Engineer: The target is a type II toxin-antitoxin system RelE/ParE family toxin from Actinomycetota.

Target sequence: MTQELRVHSDARREFNDAIDYYERESPGLGLLFTDEVDAGFARIRKHPGAAPQVAKDVRKLVLAKFPYNLIYETREDSLRILAVAHQRKRPYYWRGRR

Starting binder: DELTLTPSPFYHVRFGSPNSSEAKRFRKGVRKLFPNAKFRDDGTIEFDPKDANKRSKLKNLSREERDALFVLLLSKLLSQ

Structure prediction before any mutation:
């Protein structure tokens, strides 16, 4: 059960940058991206250990409808959002956020 | 600057650097999205996710408001 949640500032920036990108592509597409991130967080809440590990204590949840991954780190009673990562980014580019 | 979210009995949000420009912009967005949020002198923001103004369209939200929206989405990860 998660008692503390931490969010890297770069993950917040990436979320906003993605919304800006999709709104430029088509009005309303940023809202759909937000809905998909919301669904991704719900999946993490229900099954925090289901997404594959990509490093010790770090998991990658692939969003269904957008080419983004949610990168999150789990500890005993806490969860940390490291990245809202476009799939074209270099693997593990978020490693320095740990 | 890393943002921390904890429950008890309302959700608390804090930044490592509460007087930073980033933290000030975030509080501006929170004030619009969560009109009942409380802003403590130590920089901690206390809010109830149920109080979020859900009727705002995304394209009308500033980046500061969307940053606060991200925190709202994240609140679903915490125990009630």
């Amino acid at each position: 059960m998660t008692q503390e949640l931490r969010v890297h500032s770069d993950a917040r920036r990436e979320f906003n940058d993605a919304i800006d990108y999709y709104e430029r592509e088509s009005p309303g597409l940023g809202l759909l991206f937000t809905d998909e991130v919301d669904a991704g967080f719900a999946r993490i809440r229900k099954h925090p250990g289901a997404a594959p590990q990509v490093a010790k204590d770090v998991r990658k949840l692939v969003l269904a409808k957008f080419p983004y991954n949610l990168i999150y780190e789990t500890r005993e009673d806490s969860l940390r959002i490291l990245a809202v990562a476009h799939q074209r980014k270099r693997p593990y580019y978020w490693r320095g956020r740990r | 600057d890393e943002l921390t979210l904890t429950p008890s009995p309302f959700y608390h949000v804090r930044f490592g650097s509460p007087n930073s420009s980033e933290a000030k912009r975030f509080r501006k967005g929170v004030r619009k999205l969560f009109p009942n949020a409380k802003f403590r002198d130590d920089g901690t923001i206390e809010f109830d996710p149920k109080d979020a103004n859900k009727r705002s369209k995304l394209k009308n939200l500033s980046r500061e408001e969307r940053d606060a929206l991200f925190v709202l989405l994240l609140s679903k990860l915490l125990s009630q």

All structures and outcomes here are computed, not measured, with each effect inferred by comparing predicted interfaces.

In round one, binder R66 hydrogen-bonds to target N16, rests on I19 and forms a salt bridge with D20. Is binding better after R66→T?

Analyst: Not better; predicted binding is about unchanged, so the start remains the parent sequence. Threonine keeps N16 and I19, suggesting this bridge to D20 is dispensable.

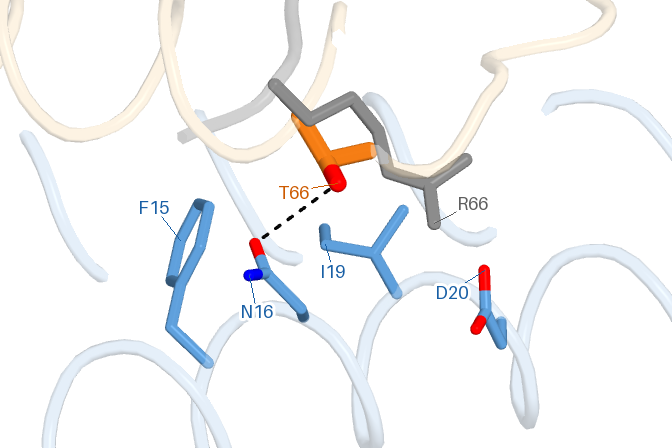
R66→T beside target N16, I19 and D20, with the old side chain gray, the new one orange and target residues blue. These views use one predicted model apiece and draw its polar contacts as dashes; the discussion ignores those that don't recur across predictions.

Engineer: Binder K76, in the second helix, pairs with target D38 and makes a backbone hydrogen bond to R45. Determine whether binding rises after K76→D.

Analyst: Yes, predicted binding rises, and this becomes the parent sequence. The backbone bond stays, and binder L73 gains target T34 and V37. Yet aspartate puts like charges together at D38, so the contacts don't readily explain the gain.

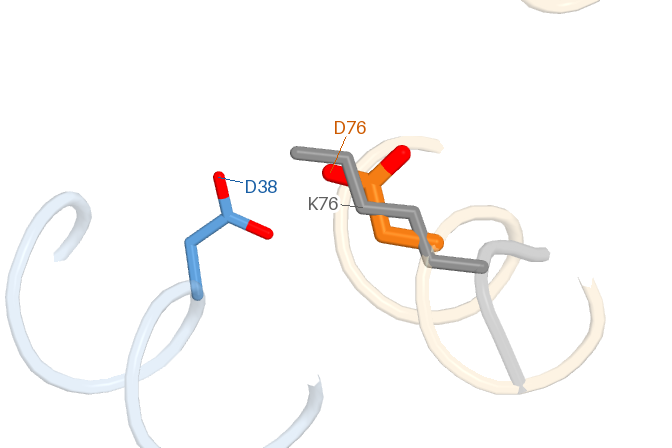
K76→D beside target D38.

Engineer: Binder S56 has no steady target contact, while L73 lies against target F15, T34, V37, D38 and F41. Do S56→K and L73→I together improve binding, or are they a liability?

Analyst: They're a large predicted liability. Lysine finds no lasting partner and isoleucine loses V37, but this round can't separate their effects.

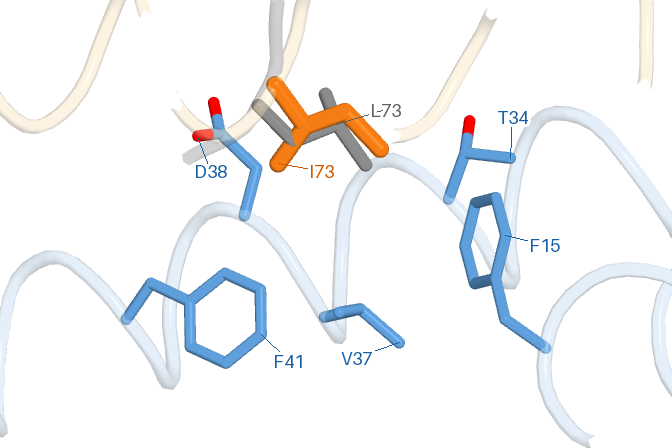
L73→I among target F15, T34, V37, D38 and F41.

Engineer: Binder R25, in the first helix, makes no lasting target contact. Is binding better after R25→I?

Analyst: No, it's predicted to be worse. Isoleucine makes none either, but nearby binder E22 loses its salt bridge to target R12, so the cost may be indirect.

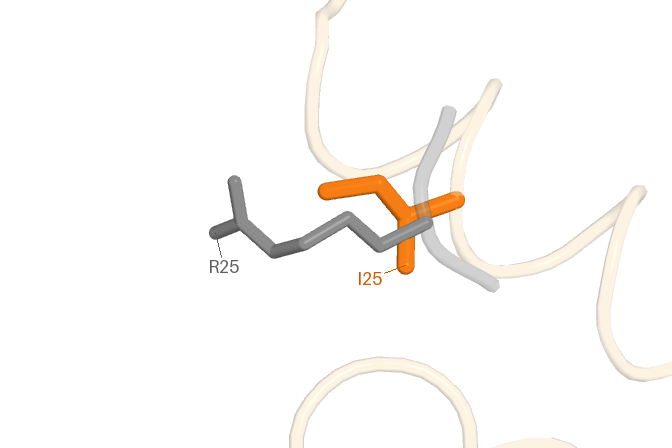
R25→I, with no target residue close enough to draw.

Engineer: Binder E2 touches target R6 and V7 and forms salt bridges with R6 and R80. Determine whether binding rises after E2→Y.

Analyst: No, predicted binding falls. Tyrosine adds contact with target H8 and hydrogen-bonds to R80 and the R97 backbone. These apparently can't replace a negative charge between two arginines.

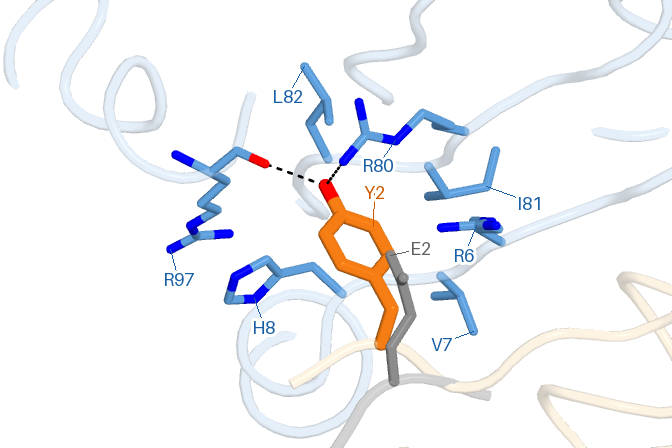
E2→Y near target R6, V7, H8, R80 and R97.

Engineer: Back to binder L73, on the target patch around F15, V37 and F41. Does L73→I alone improve binding, or is it a liability?

Analyst: It's a predicted liability, though milder than with S56→K. V37 drops away again. Isoleucine branches close to the backbone, which may suit this helix and patch less well.

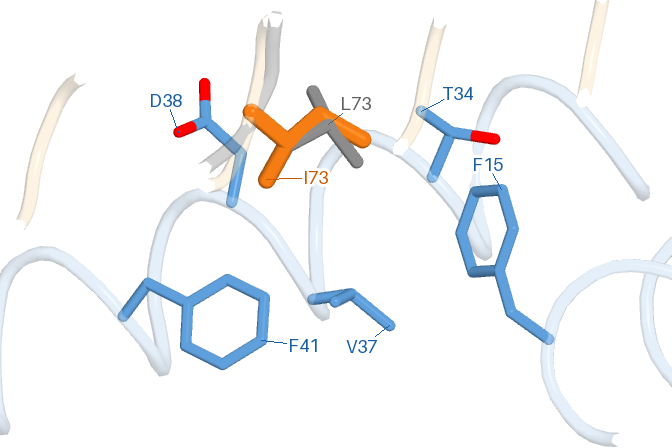
L73→I facing target F15, T34, V37, D38 and F41.

Engineer: Binder L3, in the first strand, pairs its backbone with target V7 and leans on R12. Is binding better after L3→V?

Analyst: No, it's predicted to be far worse. Both contacts survive, so they don't explain the drop. Perhaps the shorter valine fills the space less snugly.

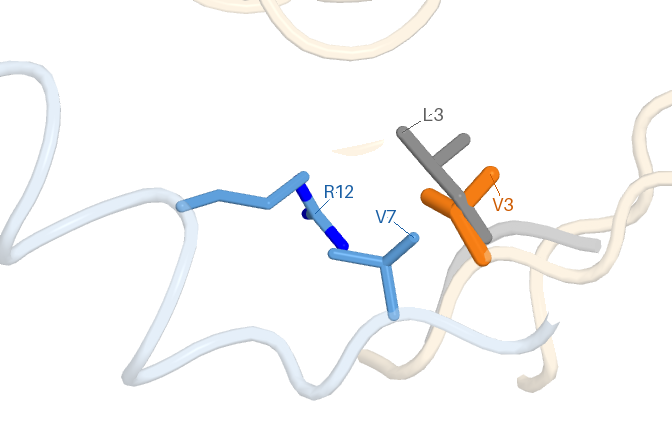
L3→V beside target V7 and R12.

Engineer: Binder D67 sits against target R12 in a salt bridge. Determine whether binding rises after D67→E.

Analyst: No, it falls sharply in the prediction. Glutamate loses R12 and only grazes target N16. The charge is the same, so the extra carbon probably misplaces it.

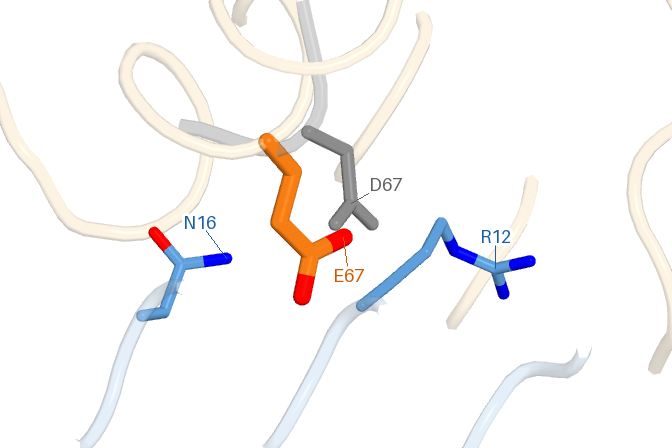
D67→E near target R12 and N16.

Engineer: Does D67→Q, replacing that same partner of target R12, improve binding, or is it a liability?

Analyst: It's a predicted liability, though smaller than glutamate. Glutamine stays against R12 and hydrogen-bonds to its side chain and backbone, but neutral bonds seem a poor substitute for the charge pair.

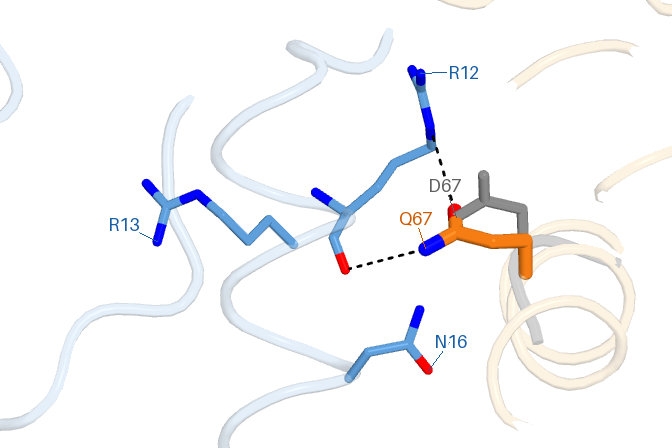
D67→Q near target R12, R13 and N16.

Engineer: And is binding better after D67→S, with a small polar residue where aspartate meets target R12?

Analyst: No, the prediction is worse. Serine hydrogen-bonds to target N16 but loses R12. Together, these substitutions suggest that both aspartate's length and its charge matter.

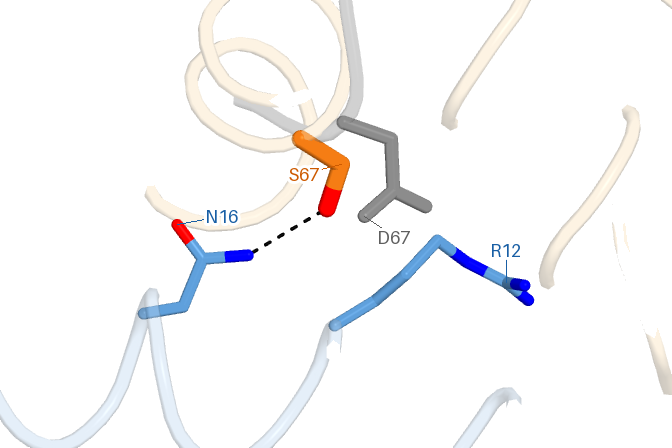
D67→S near target R12 and N16.

Engineer: Binder P7, in the first strand, rests against target Q3. Determine whether binding rises after P7→R.

Analyst: Yes, predicted binding rises, giving a new parent sequence. Arginine only brushes Q3, while binder T4 gains target R6 and binder D67 bonds to target N16. Removing proline's backbone constraint may let the strand settle better.

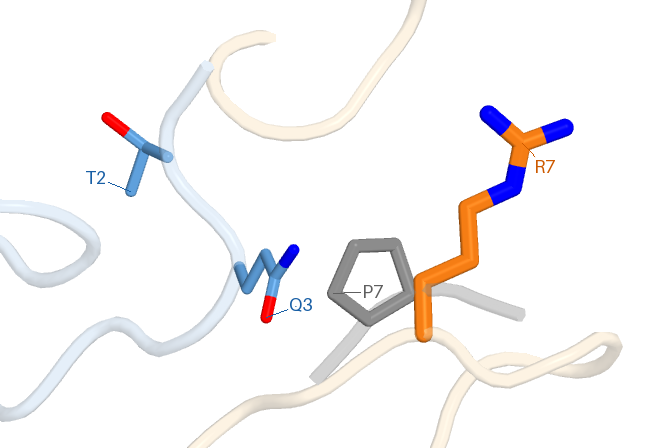
P7→R beside target T2 and Q3.

Engineer: Binder E2 still bridges target R6 and R80. Does E2→S improve binding, or is it a liability?

Analyst: It's a large predicted liability. Serine loses both bridges and scarcely reaches R6 and V7. As with tyrosine, the missing charge is the likely cost.

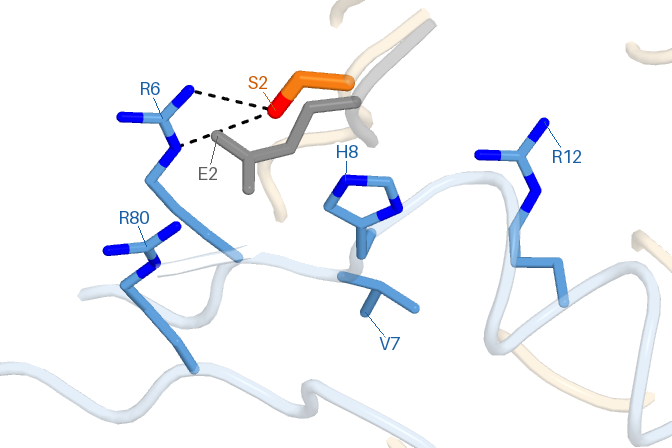
E2→S near target R6, V7 and R80.

Engineer: Binder L3 and F15 both lean on target R12, and L3 pairs with the target V7 backbone. Is binding better after L3→F with F15→H?

Analyst: No, it's predicted to be much worse. The new phenylalanine keeps leucine's contacts, while histidine has no steady hold on the target. Reduced packing around R12 could matter, but either edit may be responsible.

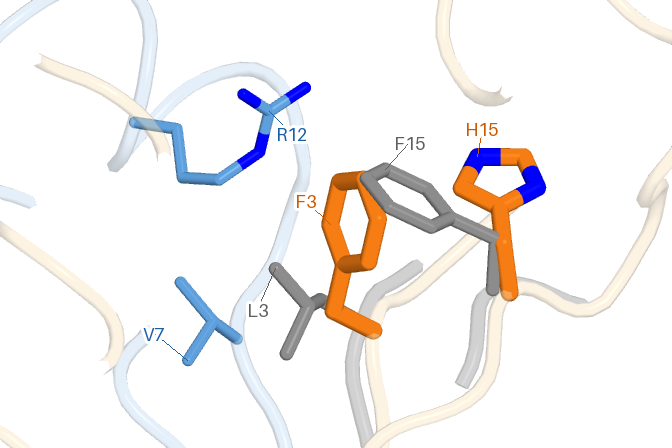
L3→F and F15→H near target V7 and R12.

Engineer: Binder L3 meets target V7 and R12, and L73 now touches target F15, V37, D38 and F41. Determine whether binding rises after L3→V with L73→I.

Analyst: No, predicted binding falls steeply. All those contacts persist, and isoleucine adds target T34. Each edit hurt alone earlier, so shape may matter more than which residues are touched.

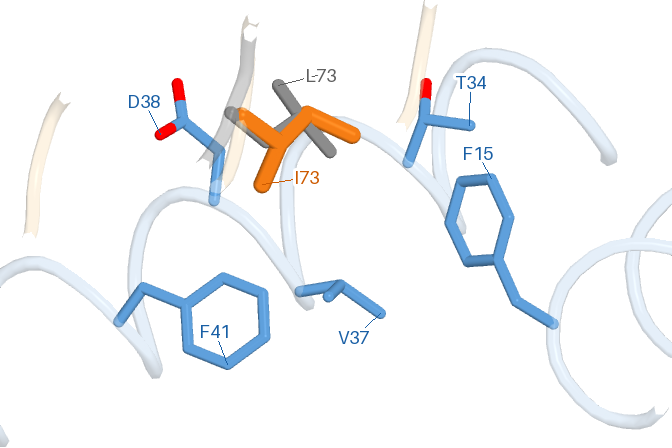
L73→I against target F15, T34, V37, D38 and F41.

Engineer: Binder D76 lies near target D38 and keeps its backbone bond to R45. Does D76→Y improve binding, or is it a liability?

Analyst: It's a large predicted liability. The backbone bond remains and the like-charge pairing goes, but binder E2 loses its bridge to target R6. With aspartate outdoing both lysine and tyrosine, a short acid near R45 may suit this spot.

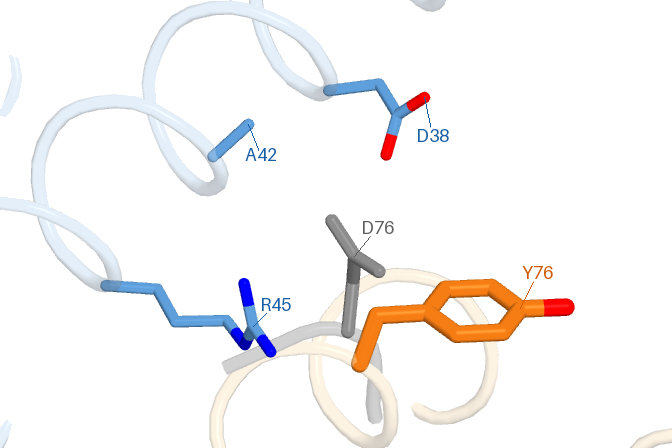
D76→Y near target D38, A42 and R45.

Engineer: Binder D67 bonds to target R12 and N16, while L73 covers target F15, V37, D38 and F41. Is binding better after D67→Q with L73→Q?

Analyst: No, it's far worse in the prediction. Q67 hydrogen-bonds to R12 without a salt bridge. Q73 bonds to the target T34 backbone but leaves F15 and V37. Lost charge and lost hydrophobic packing may both contribute.

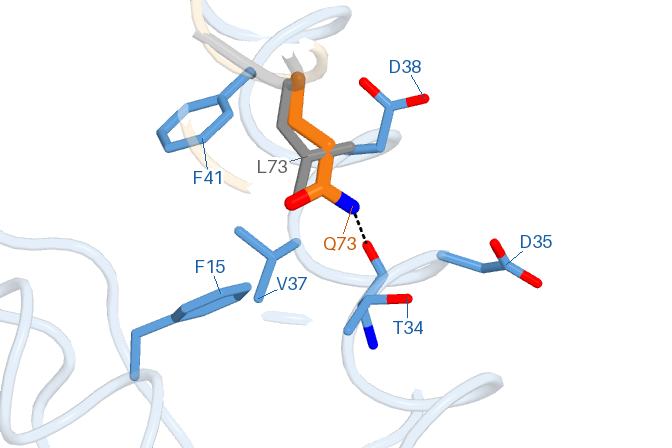
L73→Q among target F15, T34, V37, D38 and F41.

Engineer: Binder R63 rests on target N16 and forms salt bridges with D17 and D20. Determine whether binding rises after R63→M.

Analyst: No, predicted binding drops sharply. Methionine only skims N16 and D20. It is long but uncharged, so these acids probably need a positive partner here.

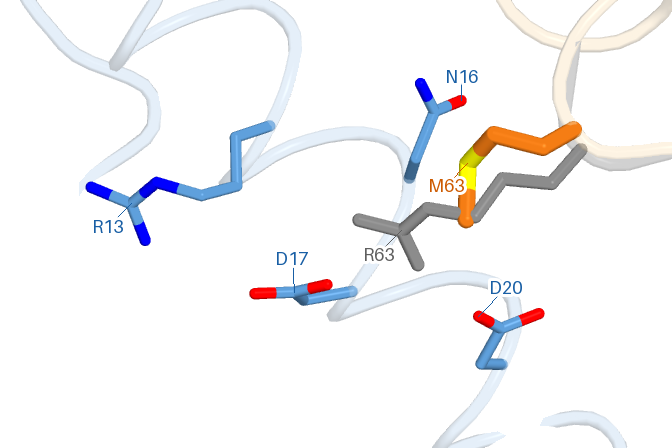
R63→M near target N16, D17 and D20.

Engineer: Binder R25 has no steady target contact, and L77 nestles against target L5, F41, I44 and R45. Do R25→I and L77→I together improve binding, or are they a liability?

Analyst: They improve predicted binding, and both enter the parent sequence. I25 stays off the target and I77 keeps only L5 and F41, while binder R63 gains packing on target D17 and binder L73 regains target T34. The reason is unclear. R25→I hurt an earlier parent sequence and L77→I has no round of its own, so neither can take the credit.

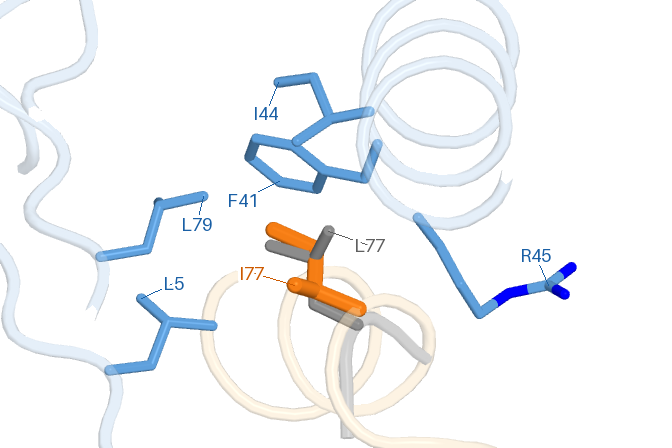
L77→I near target L5, F41, I44 and R45.

Engineer: Binder K57, in a loop, has no lasting target contact. Is binding better after K57→H?

Analyst: Not better; predicted binding is about the same, so the parent sequence stays. Histidine just grazes target L31, probably too lightly to matter.

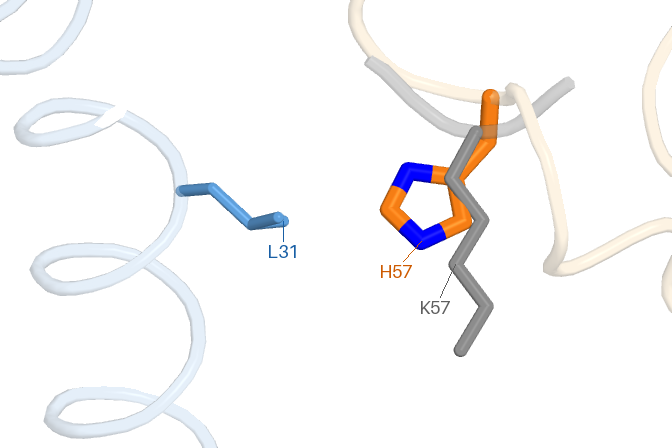
K57→H near target L31.

Engineer: Which design is best overall?

Analyst: The one carrying P7→R, R25→I, K76→D and L77→I. Its predicted binding is far better than the start's, and its modelled interface is confident.

Final binder: DELTLTRSPFYHVRFGSPNSSEAKIFRKGVRKLFPNAKFRDDGTIEFDPKDANKRSKLKNLSREERDALFVLLLSDILSQ

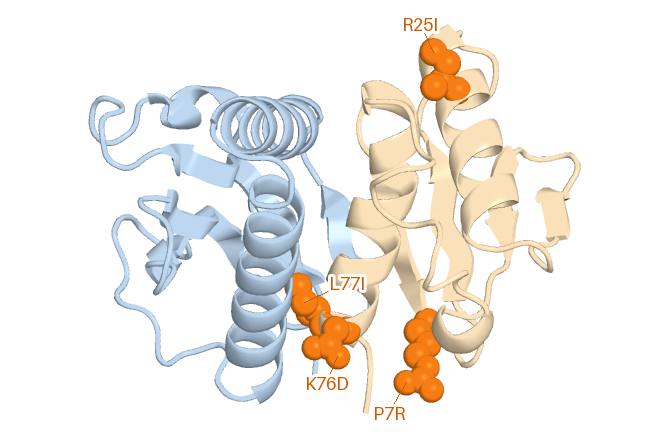
The final complex, with the target pale blue, the binder pale orange and side chains that differ from the start as orange spheres.

Engineer: What does this target want from a binder?

Analyst: The predictions favor a strand and a helix working together. Binder L3 and L5 pair their backbones with target V7 and L5, with leucine preferred at position 3 and arginine over proline at 7. On the helix, binder F70, L73, L74 and I77 cover a hydrophobic surface formed by target L5, V7, F15, V37 and F41.

Around that core, they favor well-placed charges: binder E2 for target R6 and R80, binder D67 for target R12, and binder R63 for target D17 and D20. Aspartate is also preferred at binder position 76, where the final model bridges it to target R45. Positions 57 and 66 look more tolerant.

The predictions argue against neutralizing binder E2, R63 or D67, lengthening D67, putting tyrosine at 76, or replacing L3 with valine or L73 with isoleucine, even when the contacts look preserved.